# Editing a minibinder against a clostridial transcriptional regulator

The target is the anaerobic benzoate catabolism transcriptional regulator from Clostridia.

Target sequence, possibly a single domain: MEYFEILGIIVCEMRKEKKMSRKTLAMETGYSSTQIGRLERGKIKNPAYKMIAEIENVLDINMRSEIENFANKSDDKIAGIYKN

Starting binder: SQFEEKKAKLRRTIRSTRSKISMVERMIRNGNDTAEMRQALLNLKIKLQLAKMKLEQVLEAEAAAQ

Backbone model:
């Protein structure tokens, strides 16, 4: 798993958490819905720093913090698997 | 040193996370292929990549301090 794939996962998850459509995120950031979709699916191997910064601004997130939050949930997920 | 402690912790995290990924992948192959299991695998893979990136940063900081 590459870092750009992680970026796409986090963008998709945070957009959905904010109940924002891909079209709305595209409009707010100035990118196309197609470009946002490609980013989320990990099809943009080297996303521009500006693209990520605009997405962070629109979603009101810190990408680094959200990646760490997502990673830290792994222990809770594993504990849930072992409940039975 | 402080670098050695950070490296050791990150290497333990990488080993432990790889082991957990292997376990979850085996469970999925053996028929426990659920949304919850797939989510756990995704979280673990992200944790692994983050730990690898942190280790690389520590190694770079150590080299710059040498």
């Amino acid at each position: 798993m590459e870092y750009f794939e992680i970026l796409g996962i986090i963008v998709c998850e945070m957009r959905k958490e904010k109940k924002m459509s891909r079209k709305t995120l595209a409009m707010e950031t100035g990118y196309s819905s197609t470009q946002i979709g490609r980013l989320e699916r990990g099809k943009i191997k080297n996303p521009a720093y500006k693209m990520i910064a605009e997405i962070e601004n629109v979603l009101d997130i810190n990408m680094r913090s959200e990646i760490e939050n997502f990673a830290n949930k792994s222990d809770d997920k594993i504990a849930g698997i072992y409940k039975n | 040193s402080q670098f050695e402690e950070k490296k050791a912790k990150l290497r333990r995290t990488i080993r432990s996370t790889r082991s957990k990924i292997s376990m979850v992948e085996r469970m999925i192959r053996n028929g426990n292929d659920t949304a919850e299991m797939r989510q756990a695998l995704l979280n673990l893979k992200i944790k692994l990549q983050l730990a690898k990136m942190k280790l690389e940063q520590v190694l770079e900081a150590e080299a710059a301090a040498q």

All structures and effects on binding below are computed, and none has been tested by experiment.

## Trial 1: K20N

Lys20, on the binder's first helix, forms a salt bridge with target Asp75. For K20N, the predicted binding verdict is favorable. Asn20 gives up the bridge and rests against target Ile78, and later models also show it hydrogen bonding to target Tyr82. A short, neutral amide probably fits this partly hydrophobic spot better than a long, charged chain. The variant becomes the parent, the design on which further edits are made.

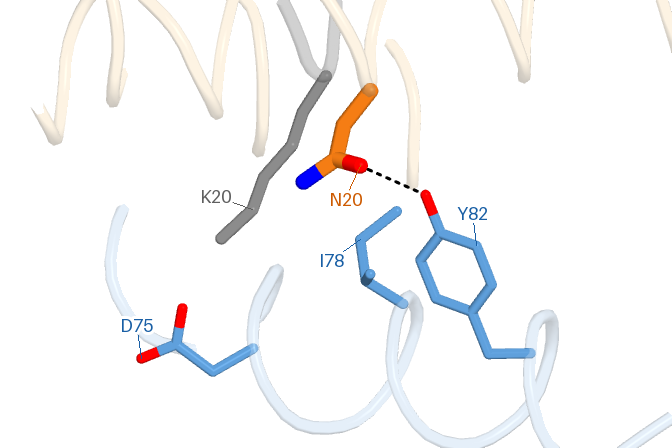
K20N beside target Asp75, Ile78 and Tyr82, with the old side chain in gray, the new one in orange and target residues in blue. Dashes in these pictures mark polar contacts in a single prediction; the text counts only contacts that most of the models share.

## Trial 2: N43E/I46V

On the binder's second helix, Asn43 touches target Phe70 and Ser74 and hydrogen bonds to the Phe70 backbone. Binder Ile46 lies against target Ile6, Ile9 and Phe70. Predicted affinity after N43E/I46V shows a large improvement over the parent.

Glu43 contacts target Phe70, Lys73 and Ser74, moves its hydrogen bond to the Ser74 backbone and forms a salt bridge with Lys77. Val46 retains target Ile6 and Phe70. An acid beside lysines is a plausible source of the gain, though the edits are not tested separately. Both are carried forward.

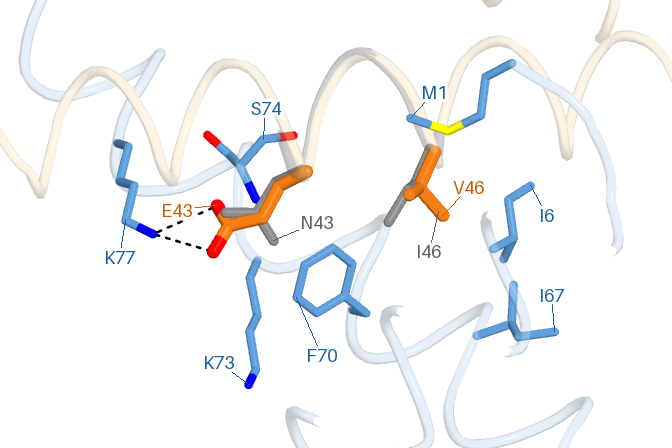
N43E/I46V among target Ile6, Phe70, Lys73, Ser74 and Lys77.

## Trial 3: L42Y/L44S/K45G/Q57S

Binder Leu42 touches target Ile9 and Phe70, binder Leu44 meets target Ser74 and Ile78, and binder Lys45 lies against target Met1. The binder's Gln57 has no consistent partner. Modeled binding after these edits is far worse than the parent's. No reliable arrangement of the complex emerges, so new contacts cannot be assigned. Glycine may destabilize the helix while serine removes hydrophobic surface. The parent stays.

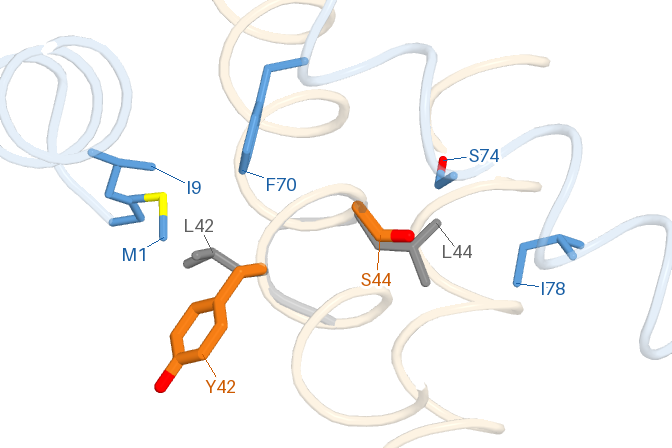
L42Y/L44S near target Ile9, Phe70, Ser74 and Ile78, with the variant laid onto the earlier design's pose.

## Trial 4: N20Q/M23I/E43V/A61E

Binder Asn20 and Met23 together cover target Ile78, Ile81 and Tyr82. Binder Glu43 bridges to target Lys77, while binder Ala61 makes no lasting contact. For this variant, the expected strength of binding shrinks sharply.

The binder shifts. Its Gln20 only grazes target Ile78, its Ile23 loses target Ile81, and its Val43 keeps target Phe70 and Lys73 but cannot form a salt bridge. The bridge from binder Lys54 to target Glu68 also goes. These losses probably add up, and the edits are dropped.

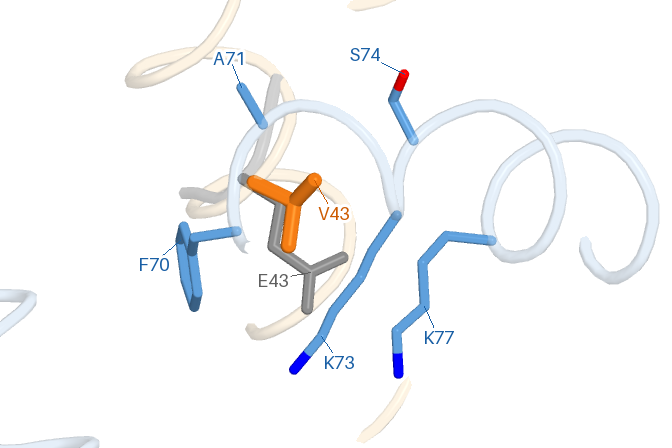
E43V beside target Phe70, Lys73, Ser74 and Lys77.

## Trial 5: Q39E

Binder Gln39 brushes target Glu13, Phe70 and Lys77. What Q39E produces in the prediction is much weaker binding. The binder adopts a different pose, with Glu39 paired to target Arg64. The new charge may be repelled by target Glu13 in the original arrangement, so a new salt bridge need not mean a better complex. Gln39 stays.

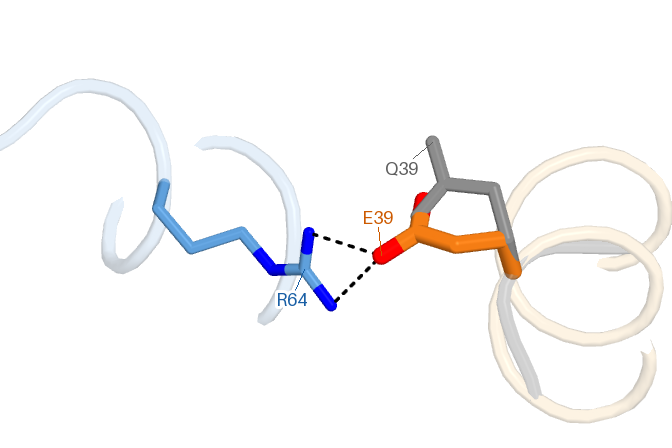
Q39E and target Arg64, with the old binder laid onto the new pose.

## Trial 6: E43Q/L44I

Binder Glu43 bridges to target Lys77 and hydrogen bonds to the target's Ser74 backbone, while binder Leu44 touches target Ser74 and Ile78. Looking at E43Q/L44I, the computed verdict is unfavorable. Ile44 keeps leucine's partners. Gln43 still lies against target Phe70, Lys73 and Ser74 but loses the bridge and the hydrogen bond. Since glutamine closely matches glutamate in shape, the missing charge is the likelier cause. Neither edit is kept.

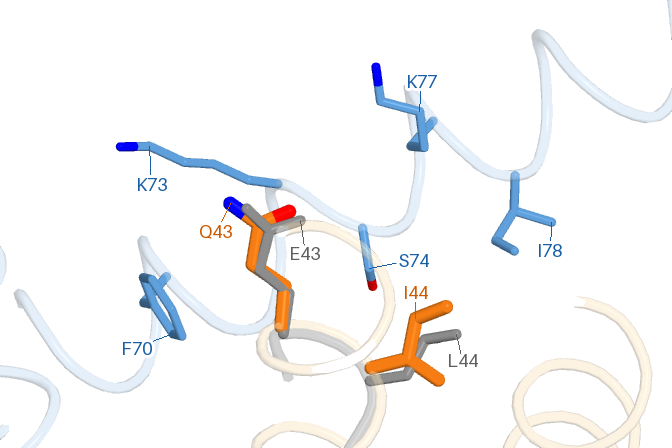
E43Q/L44I near target Phe70, Lys73, Ser74, Lys77 and Ile78.

## Trial 7: K6Q/A40L/K54Q/Q57E

Binder Ala40 touches target Lys77, and binder Lys54 pairs with target Glu68. The binder's Lys6 and Gln57 have no regular partners. Predicted affinity with these edits improves over the parent.

Leu40 spans target Ser74, Lys77 and Ile78. Gln54 gives up its salt bridge, but Glu57 forms one with target Arg64, which binder Leu50 now touches too. Gln6 makes no stable contact, and binder Glu43 loses its hydrogen bond. Fuller packing and the new charge pair plausibly outweigh the losses, although no edit can take sole credit. This variant becomes the parent.

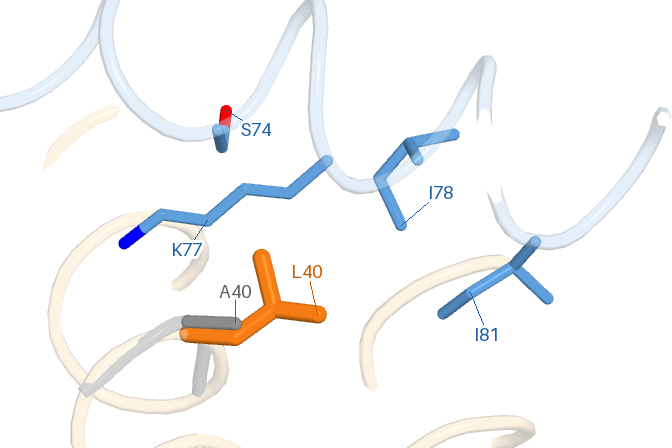
A40L beside target Ser74, Lys77, Ile78 and Ile81.

## Trial 8: L50I

Binder Leu50 sits against target Arg64, Ile67 and Glu68. Binding after L50I is predicted to be worse than the parent's. Ile50 reaches only target Ile67, and binder Glu57 loses its bridge to target Arg64. Isoleucine has the same volume as leucine but branches closer to the backbone, so shape is the likely problem. Leu50 remains.

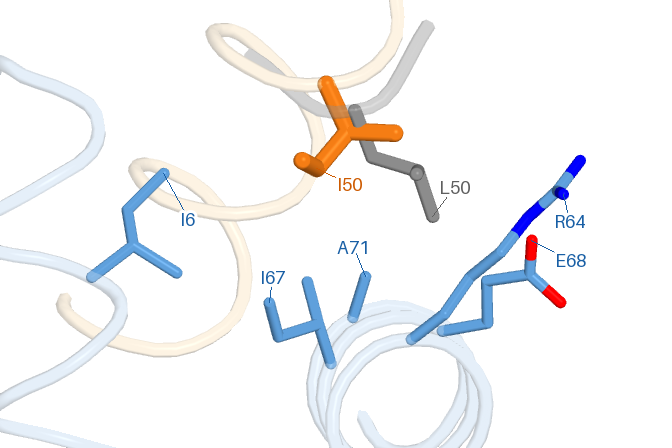
L50I facing target Arg64, Ile67 and Glu68.

## Trial 9: M27F/L44F

Binder Met27 touches target Ile81, and binder Leu44 touches target Ser74 and Ile78. For the M27F/L44F variant, the modeled strength of binding falls steeply. Phe27 finds no lasting partner. Phe44 keeps leucine's contacts, but binder Leu40 loses target Ile78. Rigid rings may fit this surface less well than the aliphatic chains they replace. Both edits are discarded.

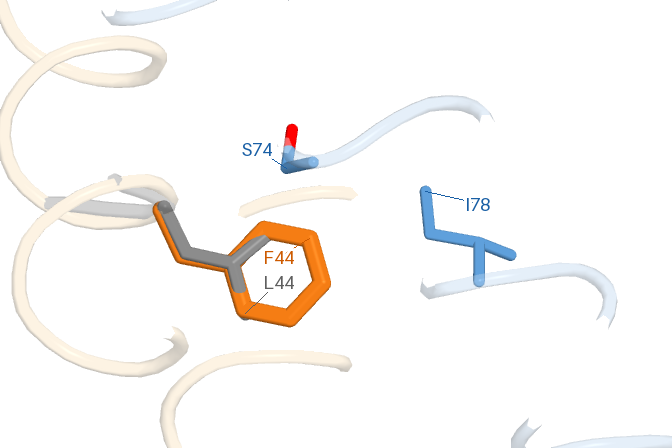
L44F against target Ser74 and Ile78.

## Trial 10: E43S/Q54H

Binder Glu43 contacts target Phe70 and Lys73 and pairs with Lys77, while binder Gln54 grazes target Arg64 and Glu68. What E43S/Q54H produces is much weaker computed binding.

Ser43 touches target Phe70 and hydrogen bonds to its backbone, but reaches neither lysine. His54 has no consistent contact, and target Arg64 loses both binder Leu50 and Glu57. Binder Gln39 gains a hydrogen bond to target Glu13, which apparently cannot offset the lost charge pairing. The parent is unchanged.

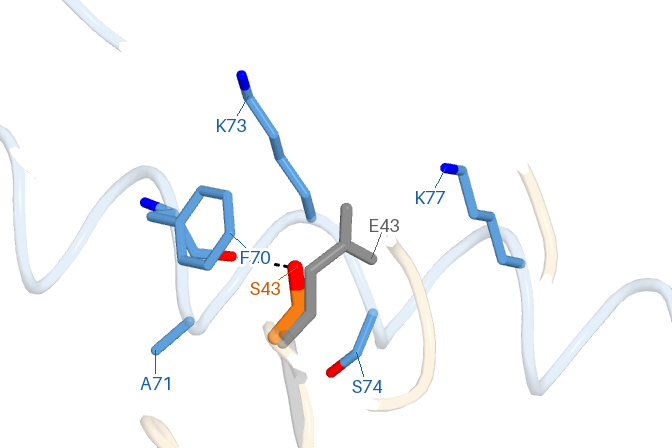
E43S near target Phe70, Lys73, Ser74 and Lys77.

## Trial 11: Q39M

Binder Gln39 makes only glancing contact with target Glu13, Phe70 and Lys77. For Q39M, the predicted verdict is neutral. Met39 settles against target Phe70 without a clear benefit. Together with Q39E, this suggests that the position accepts an uncharged replacement more readily than an acid. The parent keeps Gln39.

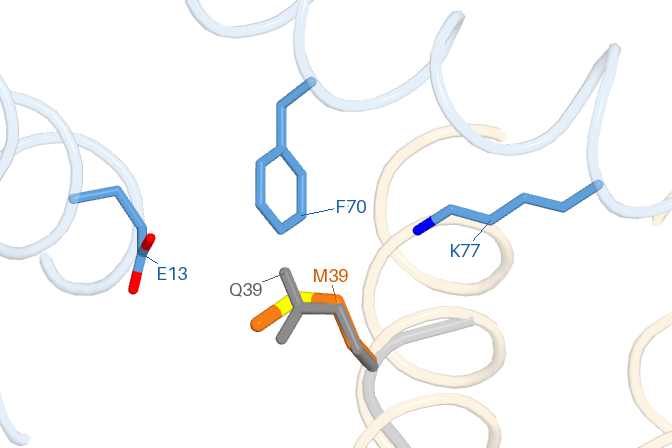
Q39M beside target Glu13, Phe70 and Lys77.

## Trial 12: N20K/L40A/E43N/V46I

Binder Asn20 hydrogen bonds to target Tyr82, and binder Leu40 covers target Ser74, Lys77 and Ile78. Binder Glu43 pairs with target Lys77, and binder Val46 touches target Ile6 and Phe70. Expected affinity after these edits shows a large decline from the parent.

Each edit restores a starting residue. Lys20 lacks the hydrogen bond, Ala40 touches only target Lys77, and Asn43 only target Ser74. Ile46 adds target Ile67 and Ala71, but its wider reach seemingly fails to compensate. The reversions are not kept.

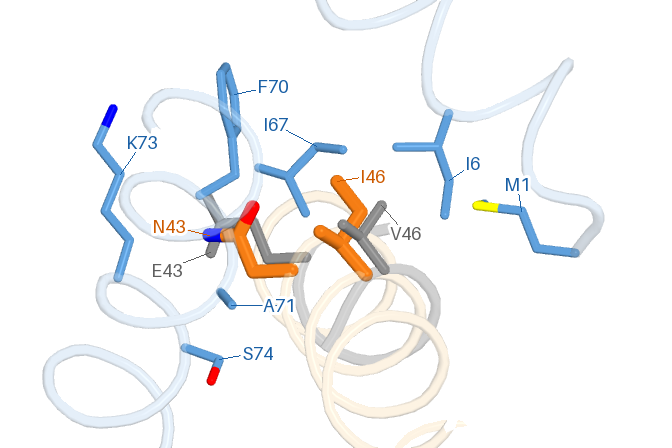
V46I/E43N among target Ile6, Ile67, Phe70, Ala71 and Ser74.

## Trial 13: V24A/L42R

Binder Val24 brushes target Ile78, and binder Leu42 lies against target Ile9 and Phe70. Binding after V24A/L42R is predicted to be on par with the parent's. Ala24 has no regular partner, Arg42 retains only target Phe70, and binder Met23 loses target Tyr82. The lost contacts may be dispensable, and arginine's long hydrocarbon stem may partly stand in for leucine. The parent stands.

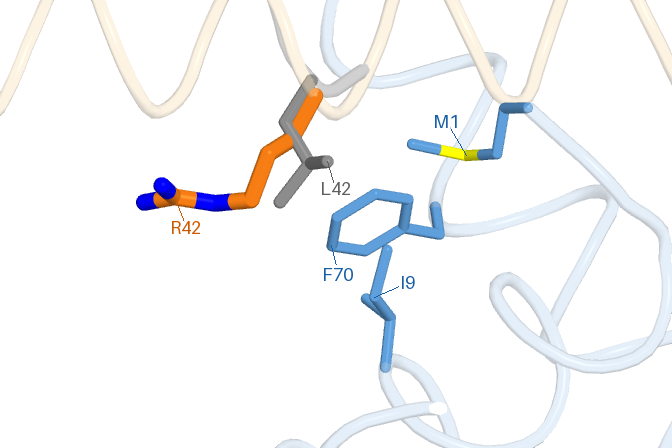
L42R near target Met1, Ile9 and Phe70.

## Trial 14: N20F/L40V/E43N/L44Y

Binder Asn20, Leu40 and Leu44 all touch target Ile78, while binder Glu43 pairs with target Lys77. For this variant, the computed strength of binding drops greatly.

Phe20 makes no steady contact, and Val40 trades target Ser74 and Ile78 for Ile81. Asn43 and Tyr44 hydrogen bond to the target backbone at Phe70 and Ser74, respectively. These bonds probably cannot repay the lost salt bridge and thinner packing around target Ile78. The edits are set aside.

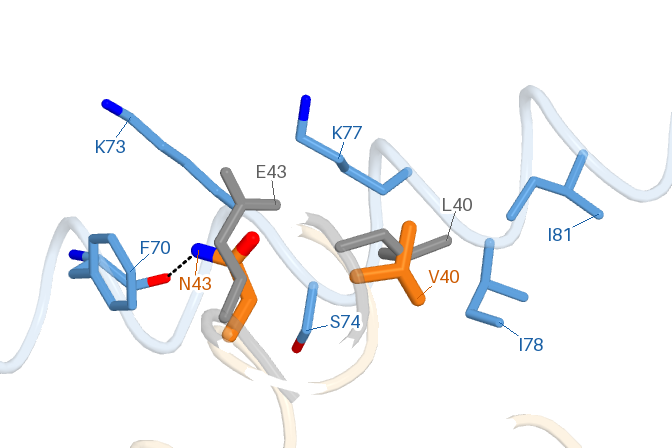
E43N/L40V near target Phe70, Ser74, Lys77, Ile78 and Ile81.

## Trial 15: L44V

Binder Leu44 contacts target Ser74 and Ile78. What L44V produces in the model is essentially unaltered binding. Val44 keeps only target Ile78, and binder Leu50 loses target Ile67. A smaller aliphatic side chain seems sufficient at position 44, but with no clear gain, leucine stays.

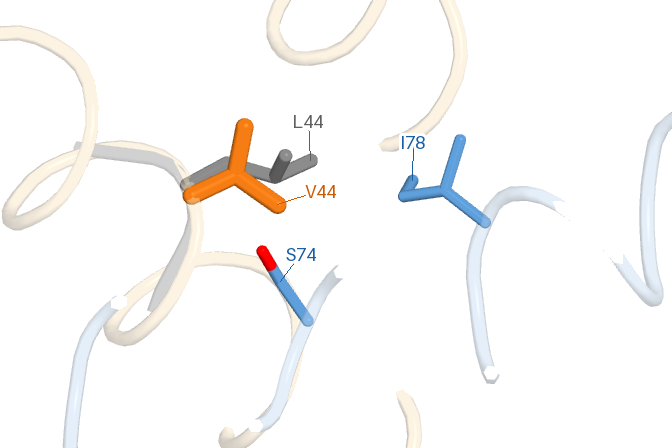
L44V beside target Ser74 and Ile78.

## Trial 16: V46T/Q54L

Binder Val46 rests on target Ile6 and Phe70, and binder Gln54 lightly touches target Arg64 and Glu68. Looking at V46T/Q54L, the predicted verdict is unfavorable. Thr46 keeps valine's partners and adds target Ala71, while Leu54 just grazes target Arg64. The contacts alone do not explain the decline, though burying a hydroxyl among hydrophobic groups may be costly. Neither edit is retained.

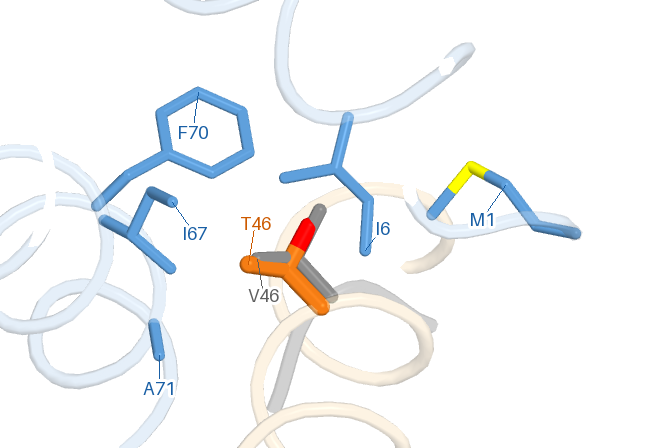
V46T among target Ile6, Phe70 and Ala71.

## Trial 17: L40Y

Binder Leu40 lies across target Ser74, Lys77 and Ile78. Modeled affinity after L40Y shows a large decline from the parent. Tyr40 touches only target Ile78, and the losses spread: binder Asn20, Met23 and Leu44 lose their links to target Tyr82, Ile81 and Ile78, respectively. The ring is probably too bulky to let its neighbors sit properly. Leu40 stays.

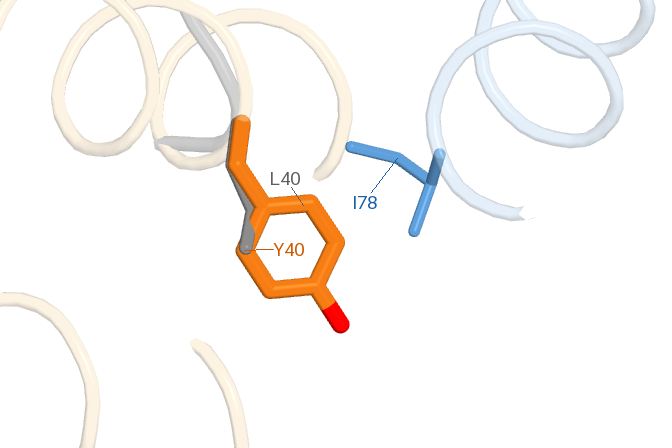
L40Y and target Ile78, with the old binder laid onto the new pose.

## Trial 18: V24A/L40I/K45F/E57Q

Binder Val24 grazes target Ile78, and binder Leu40 covers target Ser74, Lys77 and Ile78. Binder Lys45 touches target Met1, while binder Glu57 pairs with target Arg64. Binding after these edits is expected to be far worse than the parent's.

The binder shifts, placing Phe45 against target Arg64 and Ile67. Ala24, Ile40 and Gln57 have no lasting partners, and binder Leu44 and Leu50 also lose contacts. V24A is tolerated in trial 13, so suspicion falls on the other edits. None is kept.

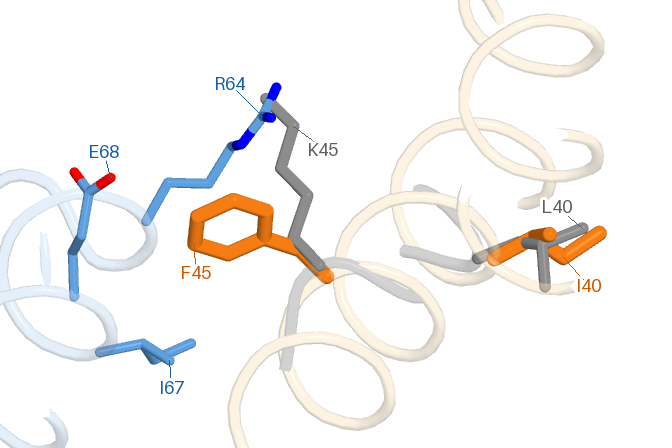
L40I/K45F with target Arg64, Ile67 and Glu68, the old binder laid onto the new pose.

## Trial 19: L42E/L44Q

Binder Leu42 meets target Ile9 and Phe70, and binder Leu44 meets target Ser74 and Ile78. For the L42E/L44Q variant, the predicted strength of binding shrinks. Both new residues keep those partners, and Gln44 adds a hydrogen bond to target Ser74. The contacts do not account for the result, but stripping water from polar groups to place them on hydrophobic surface may carry a cost. The parent is retained.

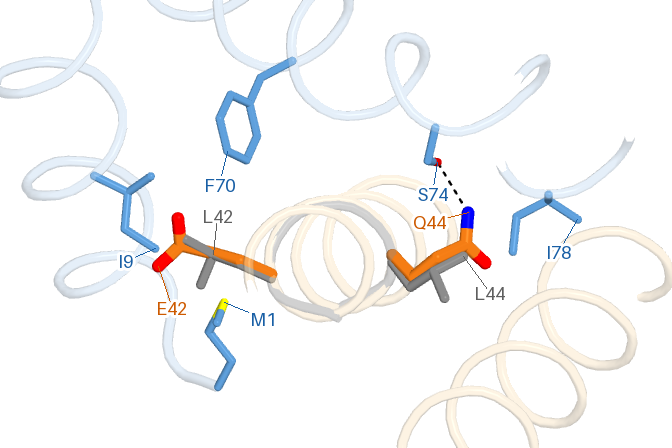
L42E/L44Q near target Ile9, Phe70, Ser74 and Ile78.

## What the target wants from a binder

The best design comes from trial 7 and carries K6Q/K20N/A40L/N43E/I46V/K54Q/Q57E. Its interface is modeled with confidence, and it is predicted to bind far better than the start.

Final binder: SQFEEQKAKLRRTIRSTRSNISMVERMIRNGNDTAEMRQLLLELKVKLQLAKMQLEEVLEAEAAAQ

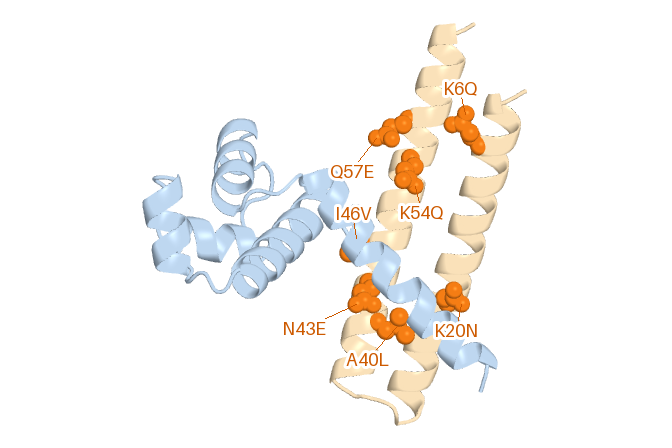
The whole final complex, with the target in pale blue, the binder in pale orange and side chains that differ from the start as orange spheres.

The predictions favor aliphatic packing along the binder's second helix. Binder Leu40 and Leu44 cover target Ile78, Val46 meets target Ile6 and Phe70, and Leu50 spans target Arg64, Ile67 and Glu68. Leucine fares best at binder positions 40 and 50, while 44 also accepts valine and 42 tolerates arginine. From the first helix, binder Asn20, Met23 and Met27 cover target Ile78, Ile81 and Tyr82, with a short amide preferred at position 20.

The predictions also favor well-placed charges: binder Glu43 with target Lys77, binder Glu57 with target Arg64, and the unedited binder Lys47 with target Asp75. Every variant that replaces Glu43 fares worse, although each carries other edits too.

On the binder, the clearest things to avoid are an acid at 39, tyrosine at 40 and isoleucine at 50. Combined edits also argue against rings at 20, 27 and 44, and against polar replacements at 44 and 46. The models favor side chains that fit the existing pose, and an added hydrogen bond or salt bridge does not by itself ensure a gain.